# Substitutions in a minibinder against a cupin domain

The target was a bacterial cupin type-2 domain-containing protein.

Target sequence: MIKHLGELRKDTIFGFRGGKGEMQMTHFLEVEKDEFNGKGRLFAKNVLKPGTSIGLHEHVGDSETYVILSGEGLVNDNGNQKLVKPGDVIITRNGEKHSIENTGTFDLEILALILFD

Starting binder sequence: GLEGLPREERRRIRTEQLKVIHKRLRAYAAAQPIEAGEPVDPNRSVRRYNQIPPAIVEDLNLAFG

Modelled complex:
Amino acid sequence: MIKHLGELRKDTIFGFRGGKGEMQMTHFLEVEKDEFNGKGRLFAKNVLKPGTSIGLHEHVGDSETYVILSGEGLVNDNGNQKLVKPGDVIITRNGEKHSIENTGTFDLEILALILFD
Amino acid sequence: GLEGLPREERRRIRTEQLKVIHKRLRAYAAAQPIEAGEPVDPNRSVRRYNQIPPAIVEDLNLAFG
């Protein structure tokens, strides 16, 4: 099966997780179509406009991996503030908390993957 | 809770819960006004937390992490 870019589900989300600004989420896989085979719930590209953030939140029974594709950001990694850049990988496990903010002047592009424990 | 269940059963239950959550989010998004001049795109939705009831905001947080 091949999905073309124009066929992918897209969400525009303002204030995600109590954060700031506009984020666009393009889904590669959809839970509703059973495309994770019960093993996850998110595989998507997130695009955050400058000043946009995903607010601080906890993962329970799953883990999230961010891969930074483009732009620059500030991650709260379980209480530790860290700058991130293209190529960086951020892993948040069960019981851990994270947020990310676009602190740059260009769009911040992130691949996000959530797998169940 | 789910912690006492086999992994496969936990994953099945979470998957079914998420399908219900996504259905609620789609229904809410479909009821929102479309901005003037924008075409309807069945593969696109707009979600504004300040316009979403708190219970549905909770569902969004569960669905997308």

Every structure and binding outcome here was computed, and none was measured.

## 1. F64L

We began in the binder's second helix, where F64 rested against target F16, M25 and H27. The substitution F64L strengthened predicted binding, and this variant became the baseline.

Leucine kept F16 and M25 but let go of H27. Elsewhere, binder R47 gained contacts with target R9 and K10. A smaller, more flexible hydrophobic side chain may have fitted this patch more easily than the ring.

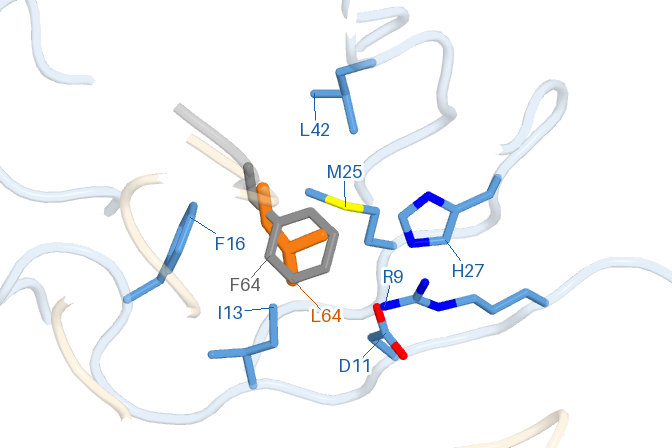
F64L near target F16, M25 and H27, with the old side chain in gray, the new one in orange and target residues in blue. In every panel, a dashed line is a polar contact in that particular model; the description keeps to bonds found in a majority of the models.

## 2. R14D/L64W

Binder R14, in the first helix, formed a salt bridge with target D62, hydrogen-bonded to the G61 backbone and leaned on F116. Binder L64 touched target F16 and M25. With R14D/L64W, modelled binding deteriorated sharply against the baseline.

The binder could no longer be placed with confidence. Aspartate may have repelled target D62, and tryptophan may have been too bulky, but their effects could not be separated.

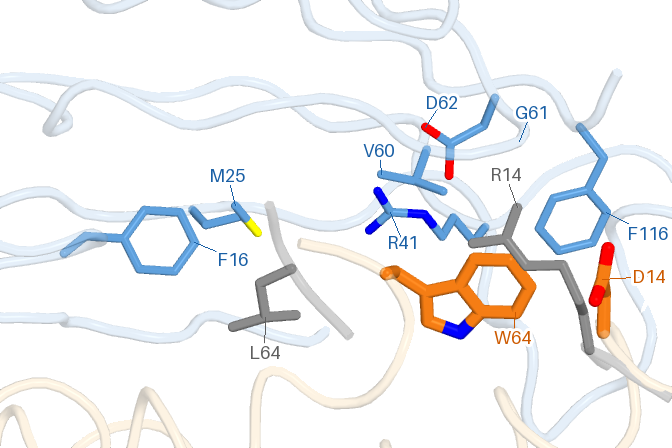
R14D/L64W laid onto the baseline pose, with target F16, M25, D62 and F116.

## 3. R11V/L60F

In the first helix, binder R11 lay against target F116 and hydrogen-bonded to the D117 backbone. In the second, L60 only grazed target F16. For R11V/L60F, the predicted outcome was a loss of affinity.

Valine touched target G38 and F116, and phenylalanine reached I13. Valine's side chain cannot donate a hydrogen bond, so losing the link to D117 was a plausible cost, though L60F may also have contributed.

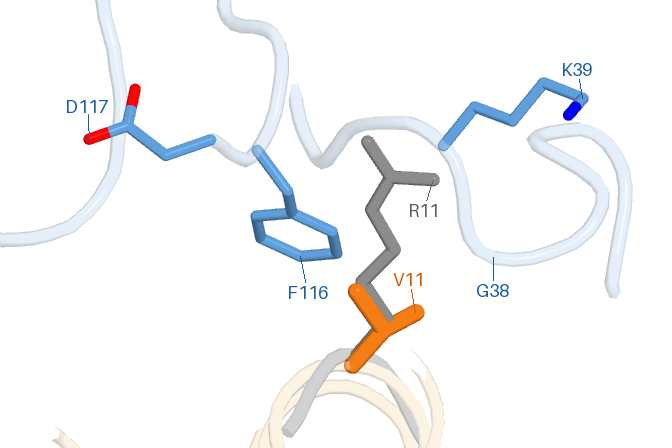
R11V beside target G38, K39, F116 and D117.

## 4. Q17R

What about first-helix Q17, which had no stable contact with the target? When the binder took on Q17R, its predicted engagement was severely impaired.

The arginine found no lasting partner either, but the pose shifted, and binder R47 and Y49 lost contacts along target R9 to D11. Local contacts did not explain why the binder moved.

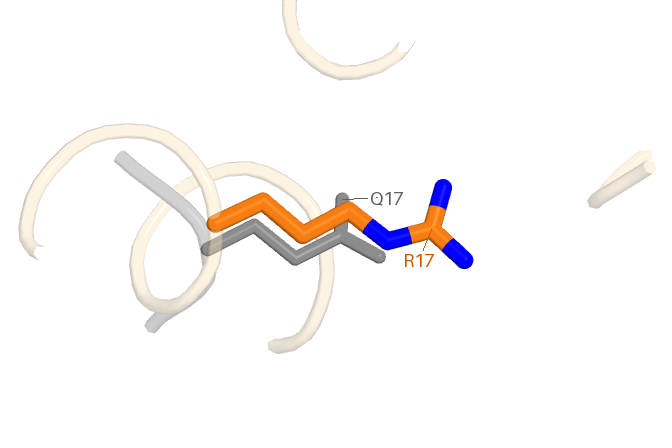
Q17R, with no target residue close enough to be drawn.

## 5. L62Y

Binder L62, in the second helix, hydrogen-bonded through its backbone to target R41. The variant carrying L62Y roughly matched the baseline in predicted binding and was not kept.

Tyrosine preserved that bond, while a few contacts were exchanged elsewhere. Because the bond came from the main chain, another uncharged side chain could probably serve equally well.

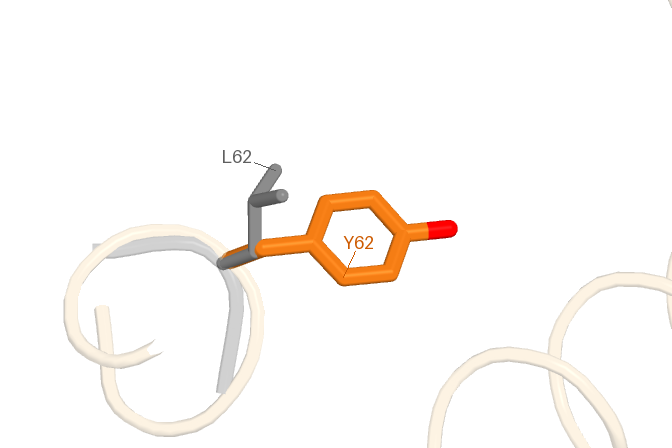
L62Y, with no target residue near enough to appear.

## 6. L62D/G65H

Here binder L62, with its backbone bond to target R41, changed together with terminal G65, whose backbone bonded to target R41, H57 and H59. L62D/G65H greatly weakened predicted binding.

The pose shifted and all of those bonds disappeared. The aspartate had no steady partner, and the histidine lay against target V60. Added charge at 62, added bulk at 65, or both may have dislodged the binder's tail.

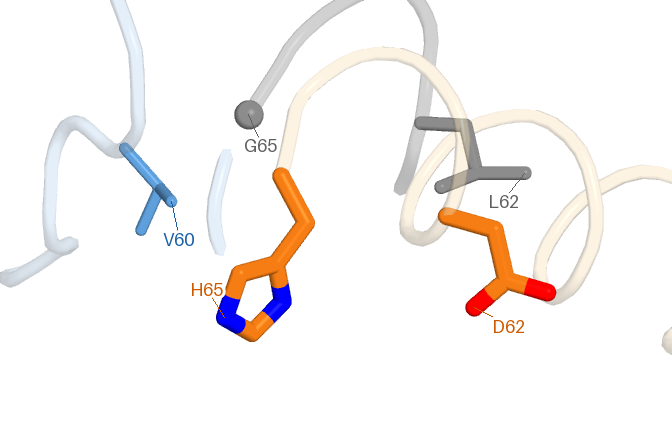
L62D/G65H near target V60, with the old binder laid onto the new pose.

## 7. R10Q/R26M

Back in the first helix, binder R10 brushed target D117, and R26 formed a salt bridge with target E32. With R10Q/R26M, computed binding deteriorated relative to the baseline.

Glutamine made no stable contact, and methionine only skimmed target R9. Losing the salt bridge seemed the likelier cause, although both substitutions removed positive charge near acidic target residues.

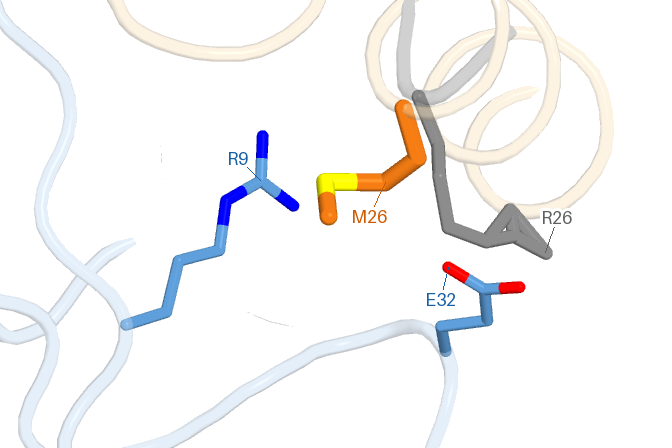
R26M with target R9 and E32.

## 8. K19Y/H22Y

On the same helix, binder K19 paired with target D34, while H22 hydrogen-bonded to target R9 and rested on E32. The prediction for K19Y/H22Y was a large loss of affinity.

No reliable pose emerged, so there were no new contacts to inspect. Two large aromatic rings may have suited this charged surface poorly, and tyrosine could not have replaced lysine's salt bridge.

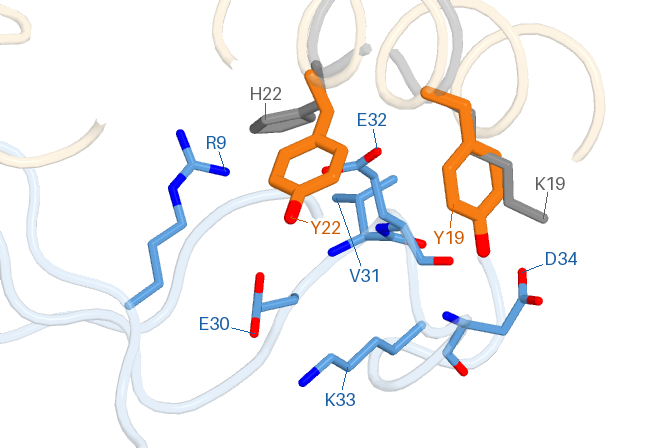
K19Y/H22Y laid onto the baseline pose, near target R9, E32 and D34.

## 9. P33A/E58R

Neither P33 in the binder's first helix nor E58 in its second touched the target consistently. Once the binder took on P33A/E58R, its predicted engagement was enhanced, and both substitutions joined F64L in the baseline.

The new residues made no steady contacts either. However, binder N43 and S45 gained backbone hydrogen bonds with target K10 and T12, while R47 gave up its bond to K10. The benefit was presumably indirect. Alanine suits a helix better than proline, but the charge reversal could also have mattered.

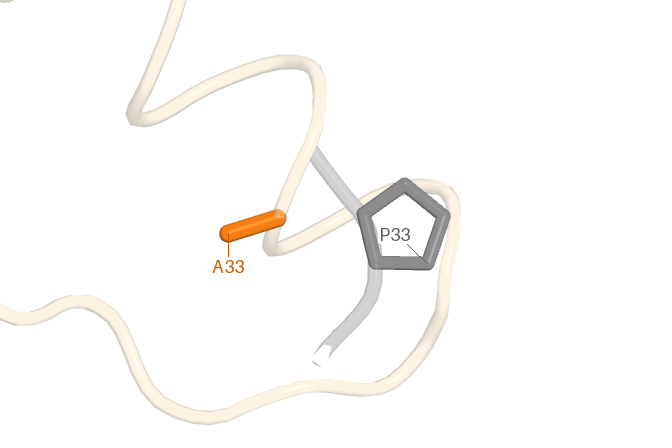
P33A, with no target residue within drawing distance.

## 10. R48A

In the binder's strand, R48 lay against target F14. The variant carrying R48A underperformed the new baseline in predicted binding.

Alanine still touched F14 and gained a backbone bond to target T12, but binder S45 lost its own bond to T12, and V46 lost F14. Arginine's long side chain may have helped keep the strands aligned.

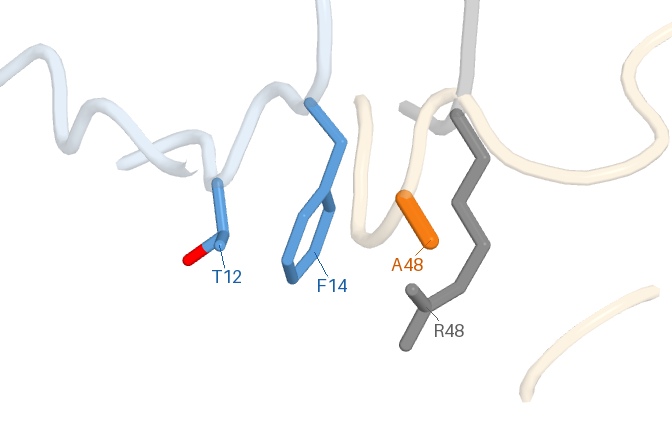
R48A beside target T12 and F14.

## 11. P42A/R44G

Binder P42 sat in the loop before the strand, without a steady target partner. Strand residue R44 hydrogen-bonded to the backbone of target G6 and L8 and lay along K10. P42A/R44G weakened predicted binding by a wide margin.

Glycine lost those bonds and made only glancing contact with target R9, K10 and D11. Removing a proline and adding a glycine probably also loosened the entrance to the strand.

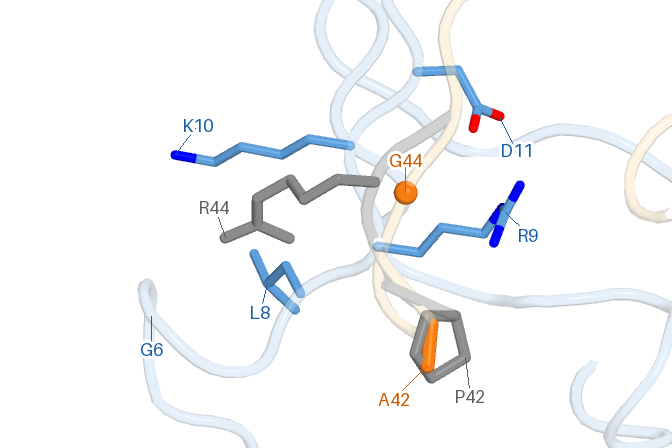
P42A/R44G with target G6, L8, R9, K10 and D11.

## 12. R14S/L64R

This variant returned to binder R14, which held target G61, D62 and F116, and to L64, which touched target F16 and M25. With R14S/L64R, modelled binding fell far below the baseline.

Serine kept none of those contacts, and binder R11 also lost F116. The new R64 touched target F16, M25 and H27 and formed a salt bridge with D11, but sat near the positive R9. Either the missing anchor at 14 or a charge on a largely hydrophobic patch could have been responsible.

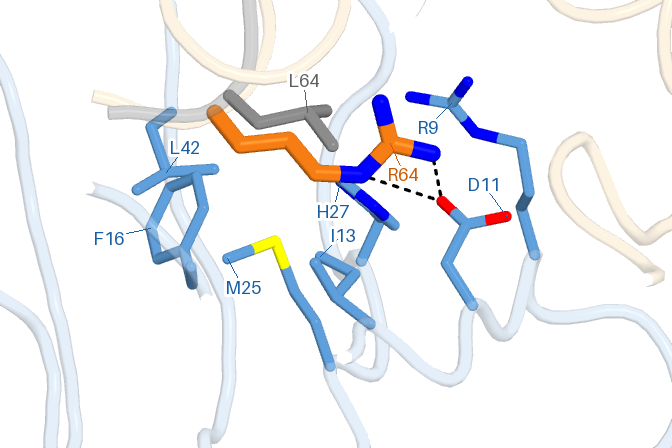
L64R among target R9, D11, F16, M25 and H27.

## 13. N43Y/L62R

Both of these binder positions worked through their backbones, loop residue N43 bonding to target K10 and helical L62 to target R41. For N43Y/L62R, the predicted outcome was a steep drop in affinity.

Tyrosine kept the K10 bond and added contacts with target R9 and K33, whereas the arginine lost the link to R41. Repulsion between the two arginines was a reasonable suspect, though L62R was never tried alone.

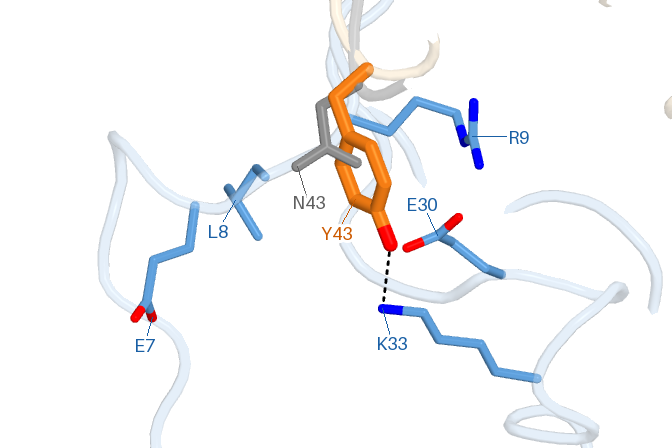
N43Y near target E7, L8, R9, E30 and K33.

## 14. R47Y/I52M

Binder strand residue R47 formed a salt bridge with target D11, touched I13 and shared backbone bonds with T12 and F14. Loop residue I52 had no stable contact. When the binder took on R47Y/I52M, its predicted engagement improved, and the pair entered the baseline.

Tyrosine kept the backbone bonds and lay against D11 and I13, while methionine found no steady partner. Binder Y49 gained target G18 but lost I13, and target F16 gained L60 but lost L64. Ring packing may have outweighed the lost salt bridge, though neither substitution could be credited alone.

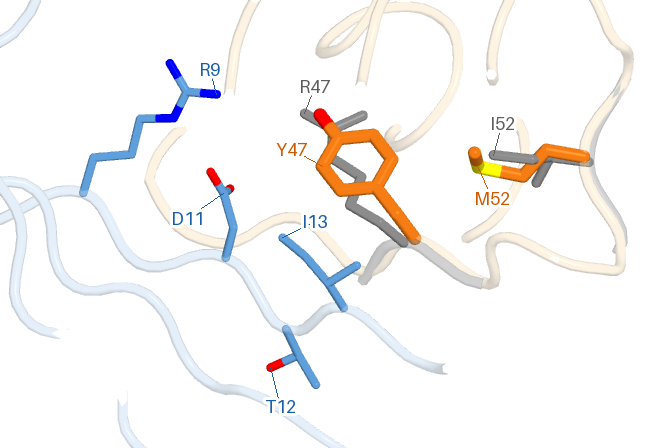
R47Y/I52M with target R9, D11, T12 and I13.

## 15. N61D/G65S

Binder N61, in the second helix, hydrogen-bonded to target R17 through both side chain and backbone. The backbone of binder G65 bonded to target R17 and H57. The variant carrying N61D/G65S ran about level with the baseline in predicted binding and was set aside.

Aspartate formed a salt bridge with R17, and serine contacted target F16, R17, R41 and H57. These gains may simply have offset the hydrogen bonds given up.

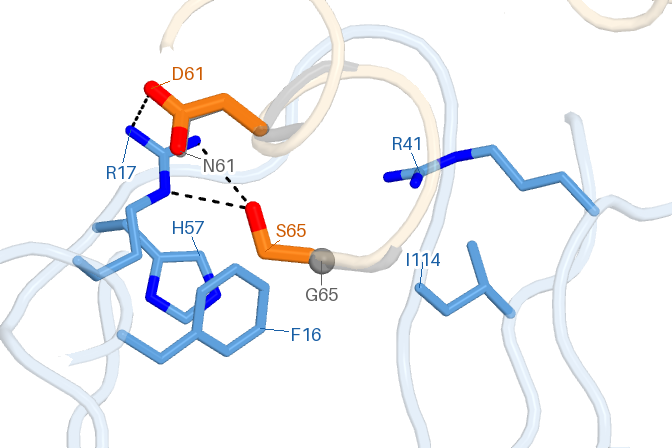
N61D/G65S among target F16, R17, R41 and H57.

## 16. N43I/V46I

Binder N43 shared a backbone bond with target K10, and strand residue V46 rested on target F14. N43I/V46I left predicted binding essentially as it was, so the baseline stood.

Both contacts survived, and I43 also touched target E7. The backbone bond apparently did not need asparagine, and isoleucine was a conservative replacement for valine.

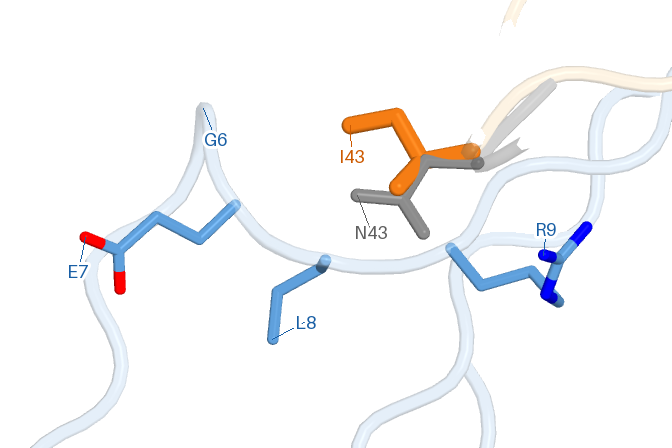
N43I beside target G6, E7, L8 and R9.

## 17. S45R

In the strand, binder S45 paired its backbone with target K10 and T12. With S45R, computed binding held about steady, and the substitution was not carried forward.

Arginine kept both bonds and added a salt bridge with target E32, but it also pressed against target R9. Attraction and repulsion may have roughly cancelled.

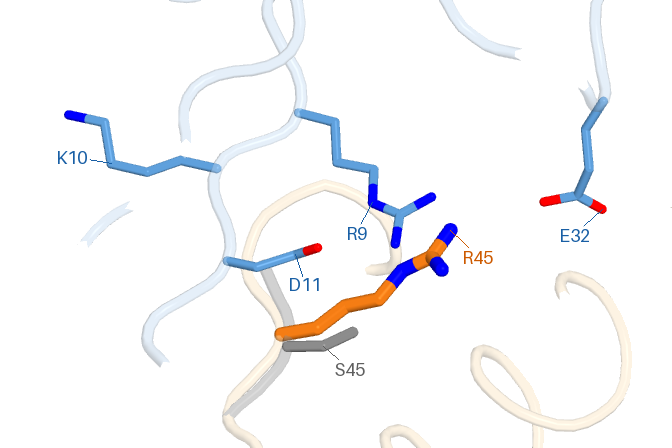
S45R with target R9, K10, D11 and E32.

## The resulting design and its lessons

The best design was variant 14, carrying P33A/R47Y/I52M/E58R/F64L. Its predicted binding was far better than that of the starting binder, and its interface was modelled with confidence.

Final sequence: GLEGLPREERRRIRTEQLKVIHKRLRAYAAAQAIEAGEPVDPNRSVYRYNQMPPAIVRDLNLALG

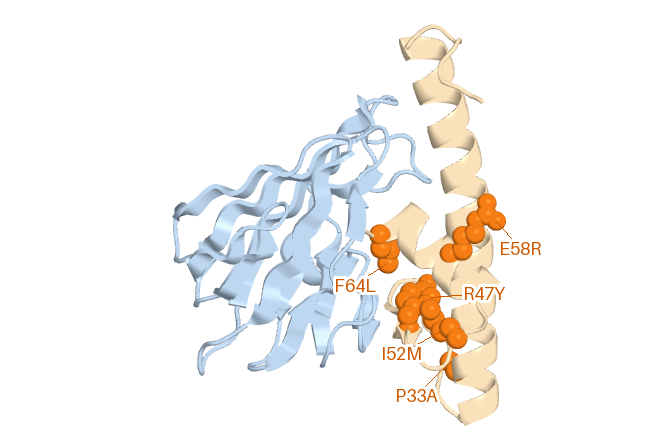
The whole final complex, with the target in pale blue, the binder in pale orange and side chains that differ from the start as orange spheres.

So what did this target want? Along the binder's first helix, the predictions favored long, positive side chains: R11 at target F116 and D117, R14 at D62, K19 at D34 and R26 at E32, with polar H22 alongside. Every variant that replaced one of these fared worse, although each carried two substitutions.

Across binder positions 43 to 49, they favored backbone pairing with target K10, T12 and F14. Side chains at 43, 45 and 46 tolerated some change, while 48 preferred arginine to alanine. Tyrosine at 47 belonged to a favorable pair, as did alanine at 33 and arginine at 58, which made no steady target contact.

At the binder's tail, they favored leucine at 64 against target M25, a polar or acidic partner at 61 for target R17, an uncharged residue at 62 with its backbone bonded to target R41, and a small residue at 65.

The changes to avoid, judged mostly from paired substitutions, were stripping the first helix of its positive contacts, loosening P42 and R44, placing charge at 62 or 64, and adding bulk at 64 or 65. Q17R belonged with them, showing that even a binder position without steady target contact could matter greatly to predicted binding.